# A minibinder sheet against a bacterial toxin

A phenylalanine projects from a helix in the middle of this site, with aliphatic side chains beside it and charged and polar ones farther out. It belongs to the target, a bacterial toxin, whose sequence here may represent a single domain.

Target sequence: MSKKYFLTRKAAIDFENIIKYTLEEWGLNQVSIYQNQLKNRLNAIVTFPDLGRKHPKLTTDIYYVSEGKHYIFYRQCDDGIEILRFLHHQMDIIKHISDEL

Starting minibinder, 94 residues: MITFKKVEIKGDNFVEVVESLIKEAIKKFKNSKNKVWYAVIEILFKGKLVVLYVRLERDGGKLSMRYLVVTDDKKLKKETKKVAKKLAKEFEAQ

Every structure and every effect on binding described here comes from computation, and none has been measured.

That phenylalanine is the target's Phe15, and the binder lays a four-stranded sheet across it. The binder's first strand runs beside target Lys4, Tyr5 and Leu7. Its second and third strands cover the helical surface bearing Arg9, Phe15, Glu16 and Gln35, and its fourth reaches the toxin's Lys20, Leu23 and Leu28. Each candidate is made from the best design so far, the parent, and is compared with it.

## The central strands

The first candidate carries E42Y, on the second strand, where the binder's glutamate hydrogen-bonds to target Ser32 and Gln35. Predicted affinity after E42Y stands far below that of the parent. The binder can no longer be placed reliably on the toxin. A bulky ring probably cannot fit against this polar stretch of helix as the flexible glutamate does, and Glu42 stays.

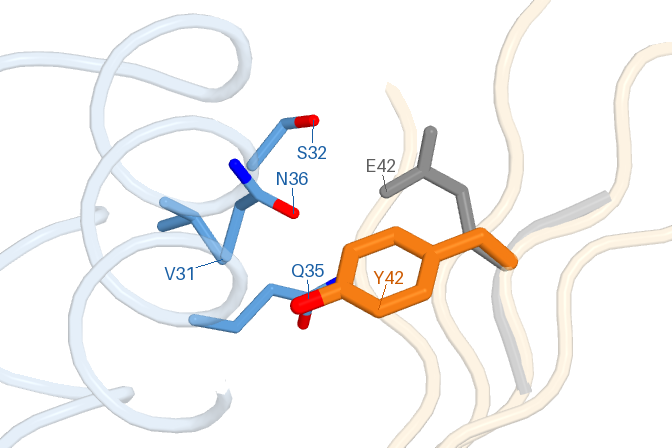
E42Y laid onto the parent's pose, with the old side chain gray, the new one orange, and target Val31, Ser32, Gln35 and Asn36 blue. The close-ups each come from a single predicted structure, whose polar contacts are dashed; some don't hold up in repeat predictions, and the text doesn't count them.

Next comes L44I, farther along the same strand, at a leucine with no consistent contact with the toxin. Modelled binding is enhanced by it, and this candidate becomes the parent. The isoleucine makes no lasting contact either, so the interface does not explain the gain. Beta-branched side chains generally favor strands, and this one may steady the sheet.

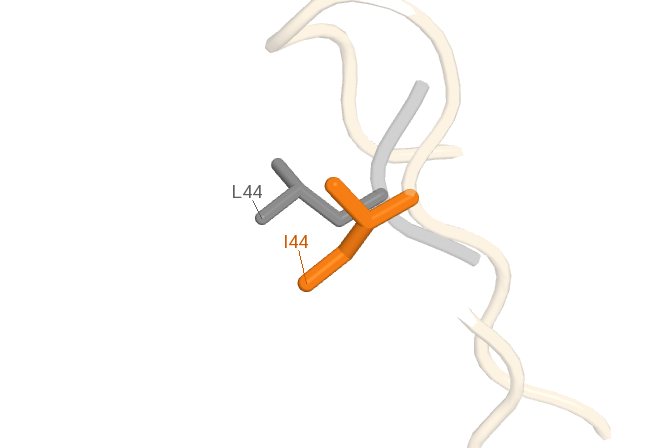
L44I, with no target residue near enough to be drawn.

The binder's Val40, also on the second strand, rests against target Phe15. With V40N, affinity is expected to fall steeply, and the substitution is dropped. No trustworthy complex emerges. The likely trouble is that an amide pressed against an aromatic ring gives up water without finding good hydrogen-bonding partners in return.

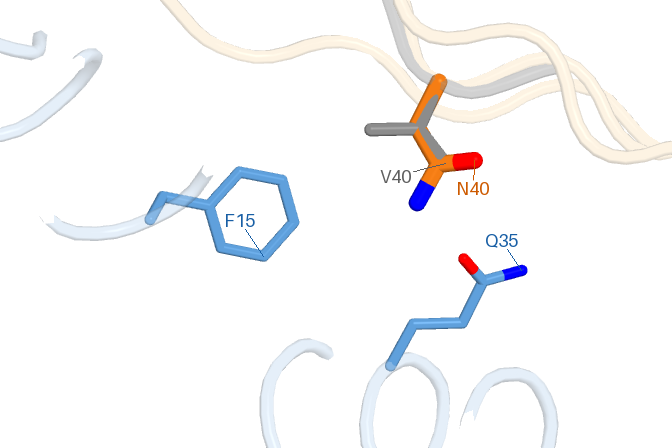
V40N superimposed on the parent's pose, beside target Phe15 and Gln35.

N34I and Y53L arrive together. In the binder, loop residue Asn34 touches target Phe6, while Tyr53 on the third strand lies against target Phe15 and Ile19 and hydrogen-bonds to Gln35. Computed affinity after the pair stands below the parent's, and neither is kept. The docking is too uncertain to read new contacts from. Losing the tyrosine's ring and hydroxyl is a plausible cause, but the two substitutions cannot be separated here.

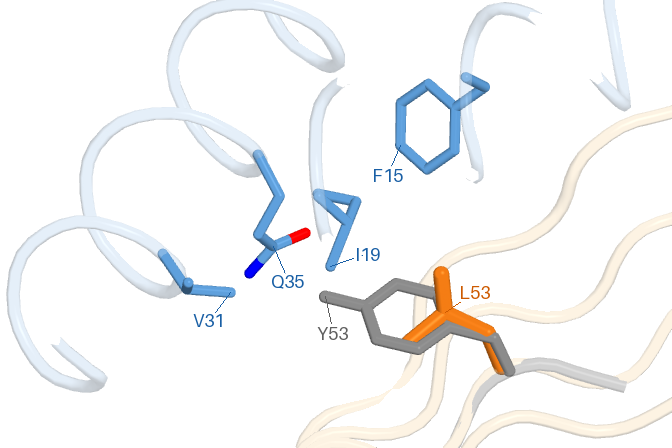
Y53L, with target Phe15, Ile19, Val31 and Gln35.

## Around the target's Arg9 and across the binder

E57D shortens a third-strand glutamate that lies along target Arg9 and forms a salt bridge with it. Predicted binding is essentially unaffected, and the parent is retained. Aspartate preserves the salt bridge without the packing. Elsewhere, binder Phe4 and Val40 pick up target Gln35, binder Val36 meets target Leu7, and binder Glu42 loses its hydrogen bond to Gln35. Side-chain length at 57 seems to matter little while the charges still pair.

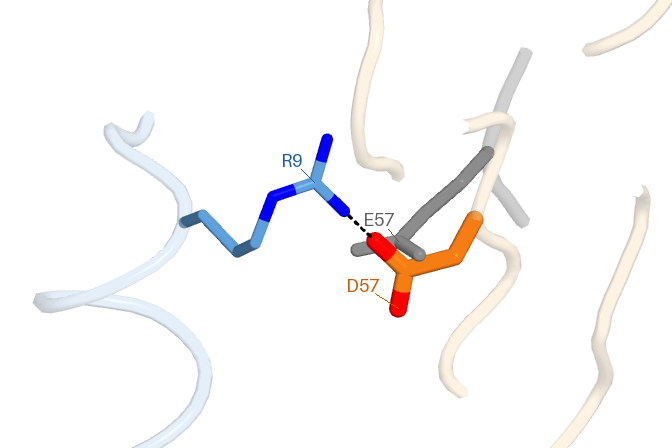
E57D beside target Arg9.

Another candidate combines V36N, at a second-strand valine touching target Arg9, with L49T, at a third-strand leucine touching target Leu28. With both in place, affinity is expected to stay about where it is, so neither goes forward. Asn36 trades the arginine contact for a hydrogen bond to the backbone of target Leu7, and Thr49 still reaches Leu28. Target Gln35 gains packing from binder Tyr53 and loses its bond to binder Glu42. Each polar replacement apparently finds something useful to do, although opposing effects could also be cancelling.

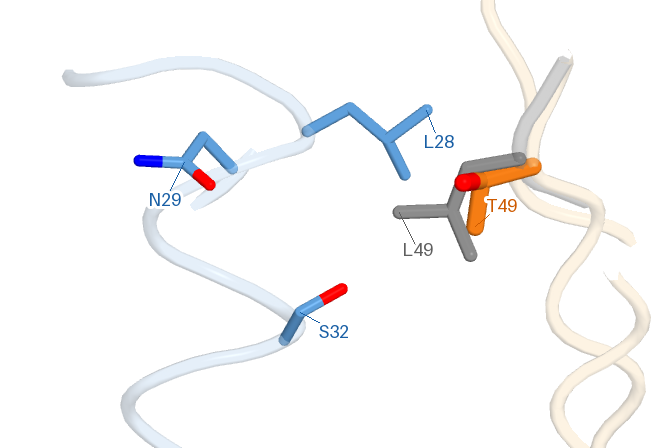
L49T, with target Leu28, Asn29 and Ser32.

F4K puts a lysine on the first strand, where the parent's phenylalanine nestles against target Tyr5, Lys39 and Leu42. Modelled affinity after F4K stands below that of the parent, which keeps Phe4. The binder docks differently, with its new lysine near the like charge of target Arg41. Presumably the original arrangement suffers from exchanging a hydrophobic ring for a positive charge beside the toxin's Lys39.

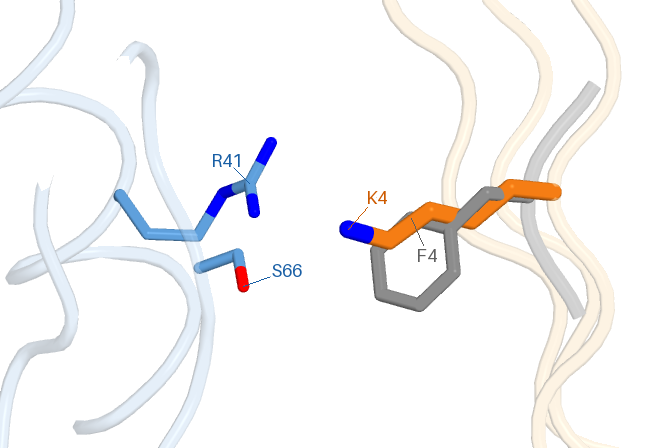
F4K, with the parent laid onto the candidate's pose and target Arg41 and Ser66 drawn.

Y38K replaces a second-strand tyrosine that spreads over target Leu7, Ala12, Phe15 and Glu16 and hydrogen-bonds to that glutamate. Predicted binding is greatly diminished by it, and the tyrosine stays. The candidate finds no convincing position on the toxin. Lysine could in principle pair with Glu16, but its thin, charged chain is probably a poor cover for the nonpolar surface beneath the ring.

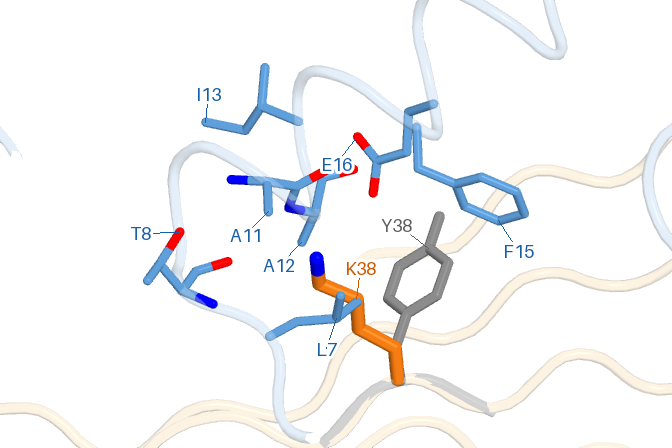
Y38K overlaid on the parent's pose, with target residues including Leu7, Ala12, Phe15 and Glu16.

E57Q returns to the binder glutamate that leans on target Arg9 and pairs with its charge. With this substitution, affinity is predicted to decrease, so Glu57 remains. The geometry of the complex becomes uncertain. Glutamine keeps the length and loses the charge, whereas the tolerated aspartate does the reverse, which points to negative charge as the useful property here.

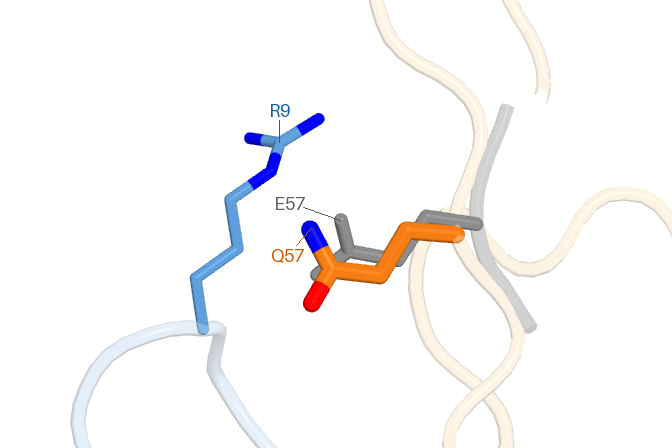
E57Q beside target Arg9.

K81E reverses a charge on the binder's second helix, at a lysine with no persistent target contact. Computed affinity after K81E stands about level with the parent's, and the lysine is retained. The glutamate also stays clear of the toxin, which probably explains the indifference.

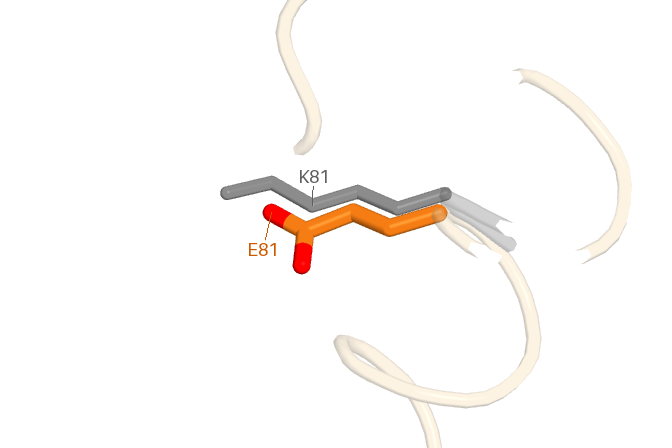
K81E, with no target residue within drawing distance.

## The first strand and the flanks of the site

I2F alters a first-strand isoleucine that touches target Tyr5 and Leu7 and shares a main-chain hydrogen bond with Tyr5. Modelled binding is strongly enhanced by it, making this candidate the parent. Phe2 preserves those interactions and extends to target Phe15, Leu42 and Ile83. Binder Tyr53 also settles against target Gln35, while binder Glu42 lets go of it. The longer side chain appears to fill a hydrophobic recess between the toxin's strands and helices. Isoleucine seems marginal for that job, touching Phe15 in the starting design but not in the L44I parent.

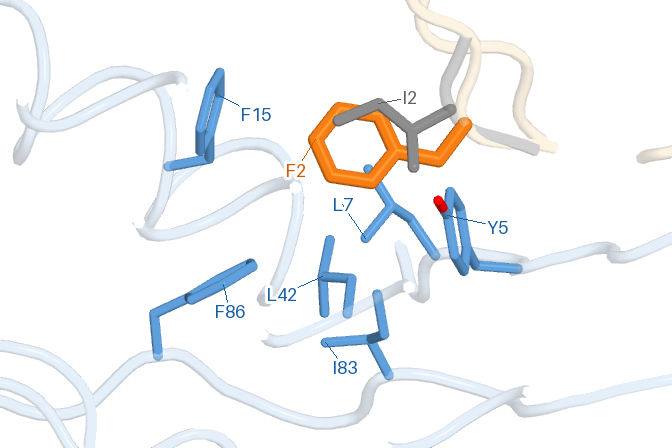
I2F among target Tyr5, Leu7, Phe15, Leu42, Ile83 and Phe86.

N34L and V51I are tried as a pair. The binder's loop asparagine only grazes target Phe6 in this parent, and its third-strand valine just brushes target Gln35. With the two substitutions, affinity is expected to increase, and both are carried forward. Leu34 now sits against Phe6, and Ile51 against target Ser32. Each seems to tighten a loose spot with nonpolar surface, though neither can be credited alone.

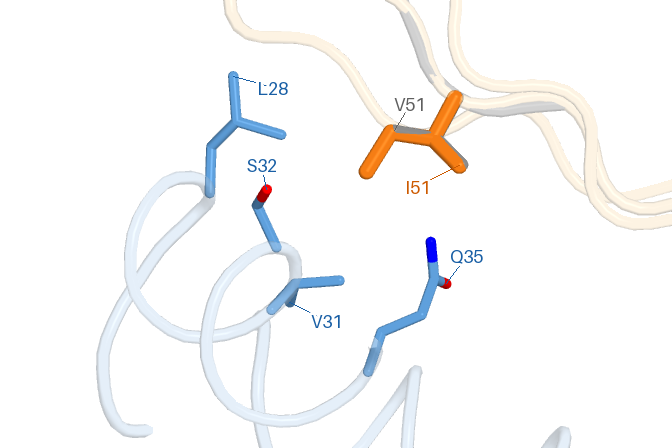
V51I, with target Leu28, Val31, Ser32 and Gln35.

On the fourth strand, V70K replaces a valine in contact with target Leu23. Predicted affinity after V70K stands far below that of the parent, and it is discarded. The binder adopts another pose, where Lys70 lies against target Glu82 in a salt bridge, close to the positive Arg75. The likely reading is that a charge is unwelcome against Leu23, and an ion pair found elsewhere does not repay the loss of the original fit.

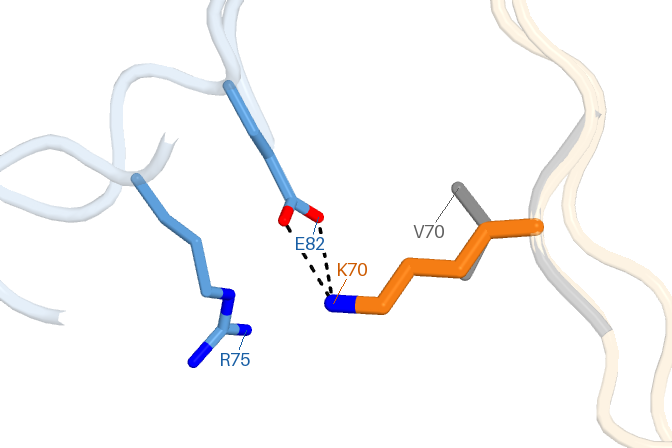
V70K, with the parent superimposed on the candidate's pose and target Arg75 and Glu82 drawn.

R55Q neutralizes a third-strand arginine that forms a salt bridge with target Glu16 but also sits near target Arg9. Computed binding is little affected, and Arg55 is kept. The glutamine only skims target Ala12 and Glu16, and binder Glu57 loses its packing against Arg9. An attraction and a repulsion disappear together, and they may roughly offset each other.

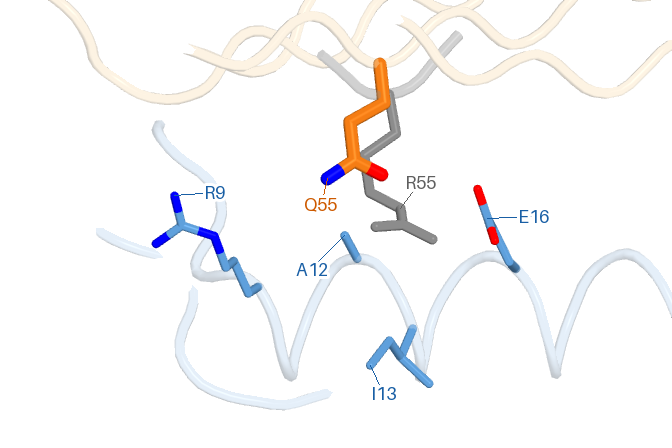
R55Q, with target Arg9, Ala12, Ile13 and Glu16.

F2M revisits the binder ring lodged among target Tyr5, Leu7, Phe15, Leu42 and Ile83. With methionine there, affinity is predicted to hold about steady, and the parent keeps Phe2. Met2 maintains the main-chain bond to Tyr5 and the contacts with Tyr5, Leu7 and Phe15, but gives up Leu42 and Ile83. Aromaticity therefore looks dispensable, and the useful feature may be a hydrophobic side chain long enough to meet Phe15 comfortably.

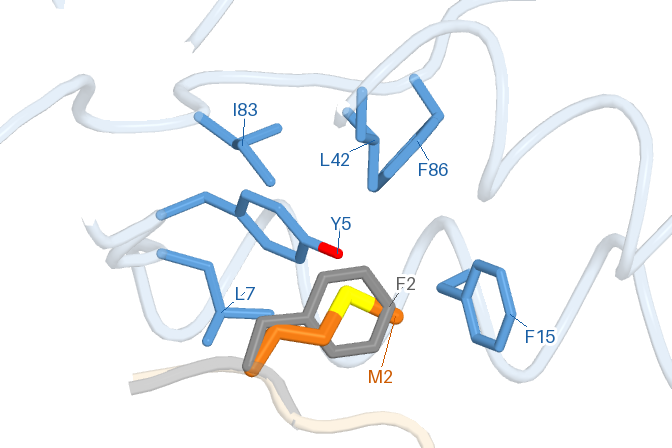
F2M among target Tyr5, Leu7, Phe15, Leu42, Ile83 and Phe86.

V36L lengthens the second-strand valine that leans on target Arg9. Modelled affinity after V36L stands above the parent's, and the substitution is adopted. Leucine touches the same arginine, so no new partner accounts for the gain. It may cover the aliphatic stem of Arg9 more fully. Asparagine, tolerated here alongside L49T, may have made up for leaving that stem through its backbone hydrogen bond.

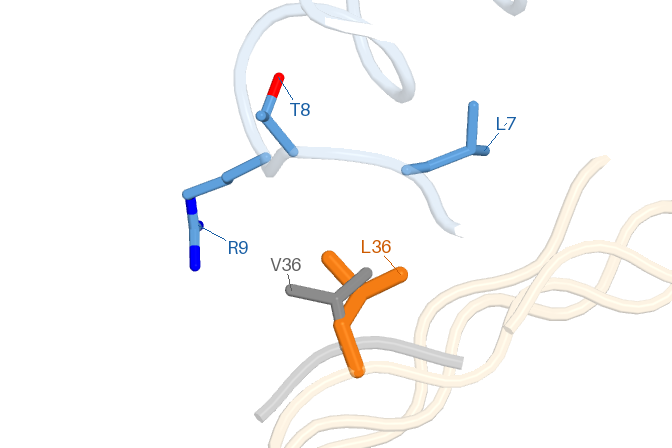
V36L, with target Leu7, Thr8 and Arg9.

## The interface as a whole

The V36L candidate is the best design overall. It carries I2F, N34L, V36L, L44I and V51I, its interface is modelled with confidence, and its predicted binding is far better than that of the starting design.

Final sequence: MFTFKKVEIKGDNFVEVVESLIKEAIKKFKNSKLKLWYAVIEIIFKGKLVILYVRLERDGGKLSMRYLVVTDDKKLKKETKKVAKKLAKEFEAQ

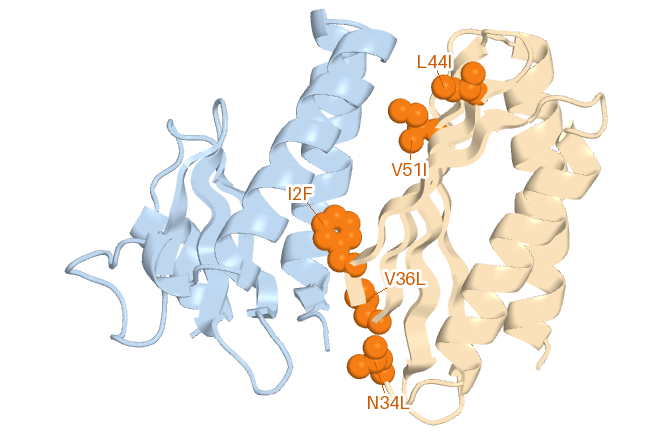
The whole final complex, with the target pale blue, the binder pale orange, and side chains that differ from the start as orange spheres.

The predictions favor a sheet that lays nonpolar surface over the toxin's Phe15 and its neighbors. On the binder, that means a long hydrophobic residue at position 2, either phenylalanine or methionine, with its backbone bonded to target Tyr5. It also means keeping Tyr38, Val40 and probably Tyr53, although the last is only changed as part of a pair. Binder Phe4 and Val70 extend this cover toward target Tyr5 and Leu23.

At the margins, the models prefer leucine at binder position 36 and the combination of Leu34 and Ile51, with isoleucine at 44 away from direct contact. They favor an acid of either length at 57, facing target Arg9, and glutamate over tyrosine at 42, facing target Ser32. That glutamate's bond to target Gln35 appears expendable, as does the salt bridge made by binder Arg55.

The substitutions to avoid, by these predictions, are lysine at binder positions 4, 38 or 70, asparagine at 40, a bulky ring at 42, and loss of the negative charge at 57.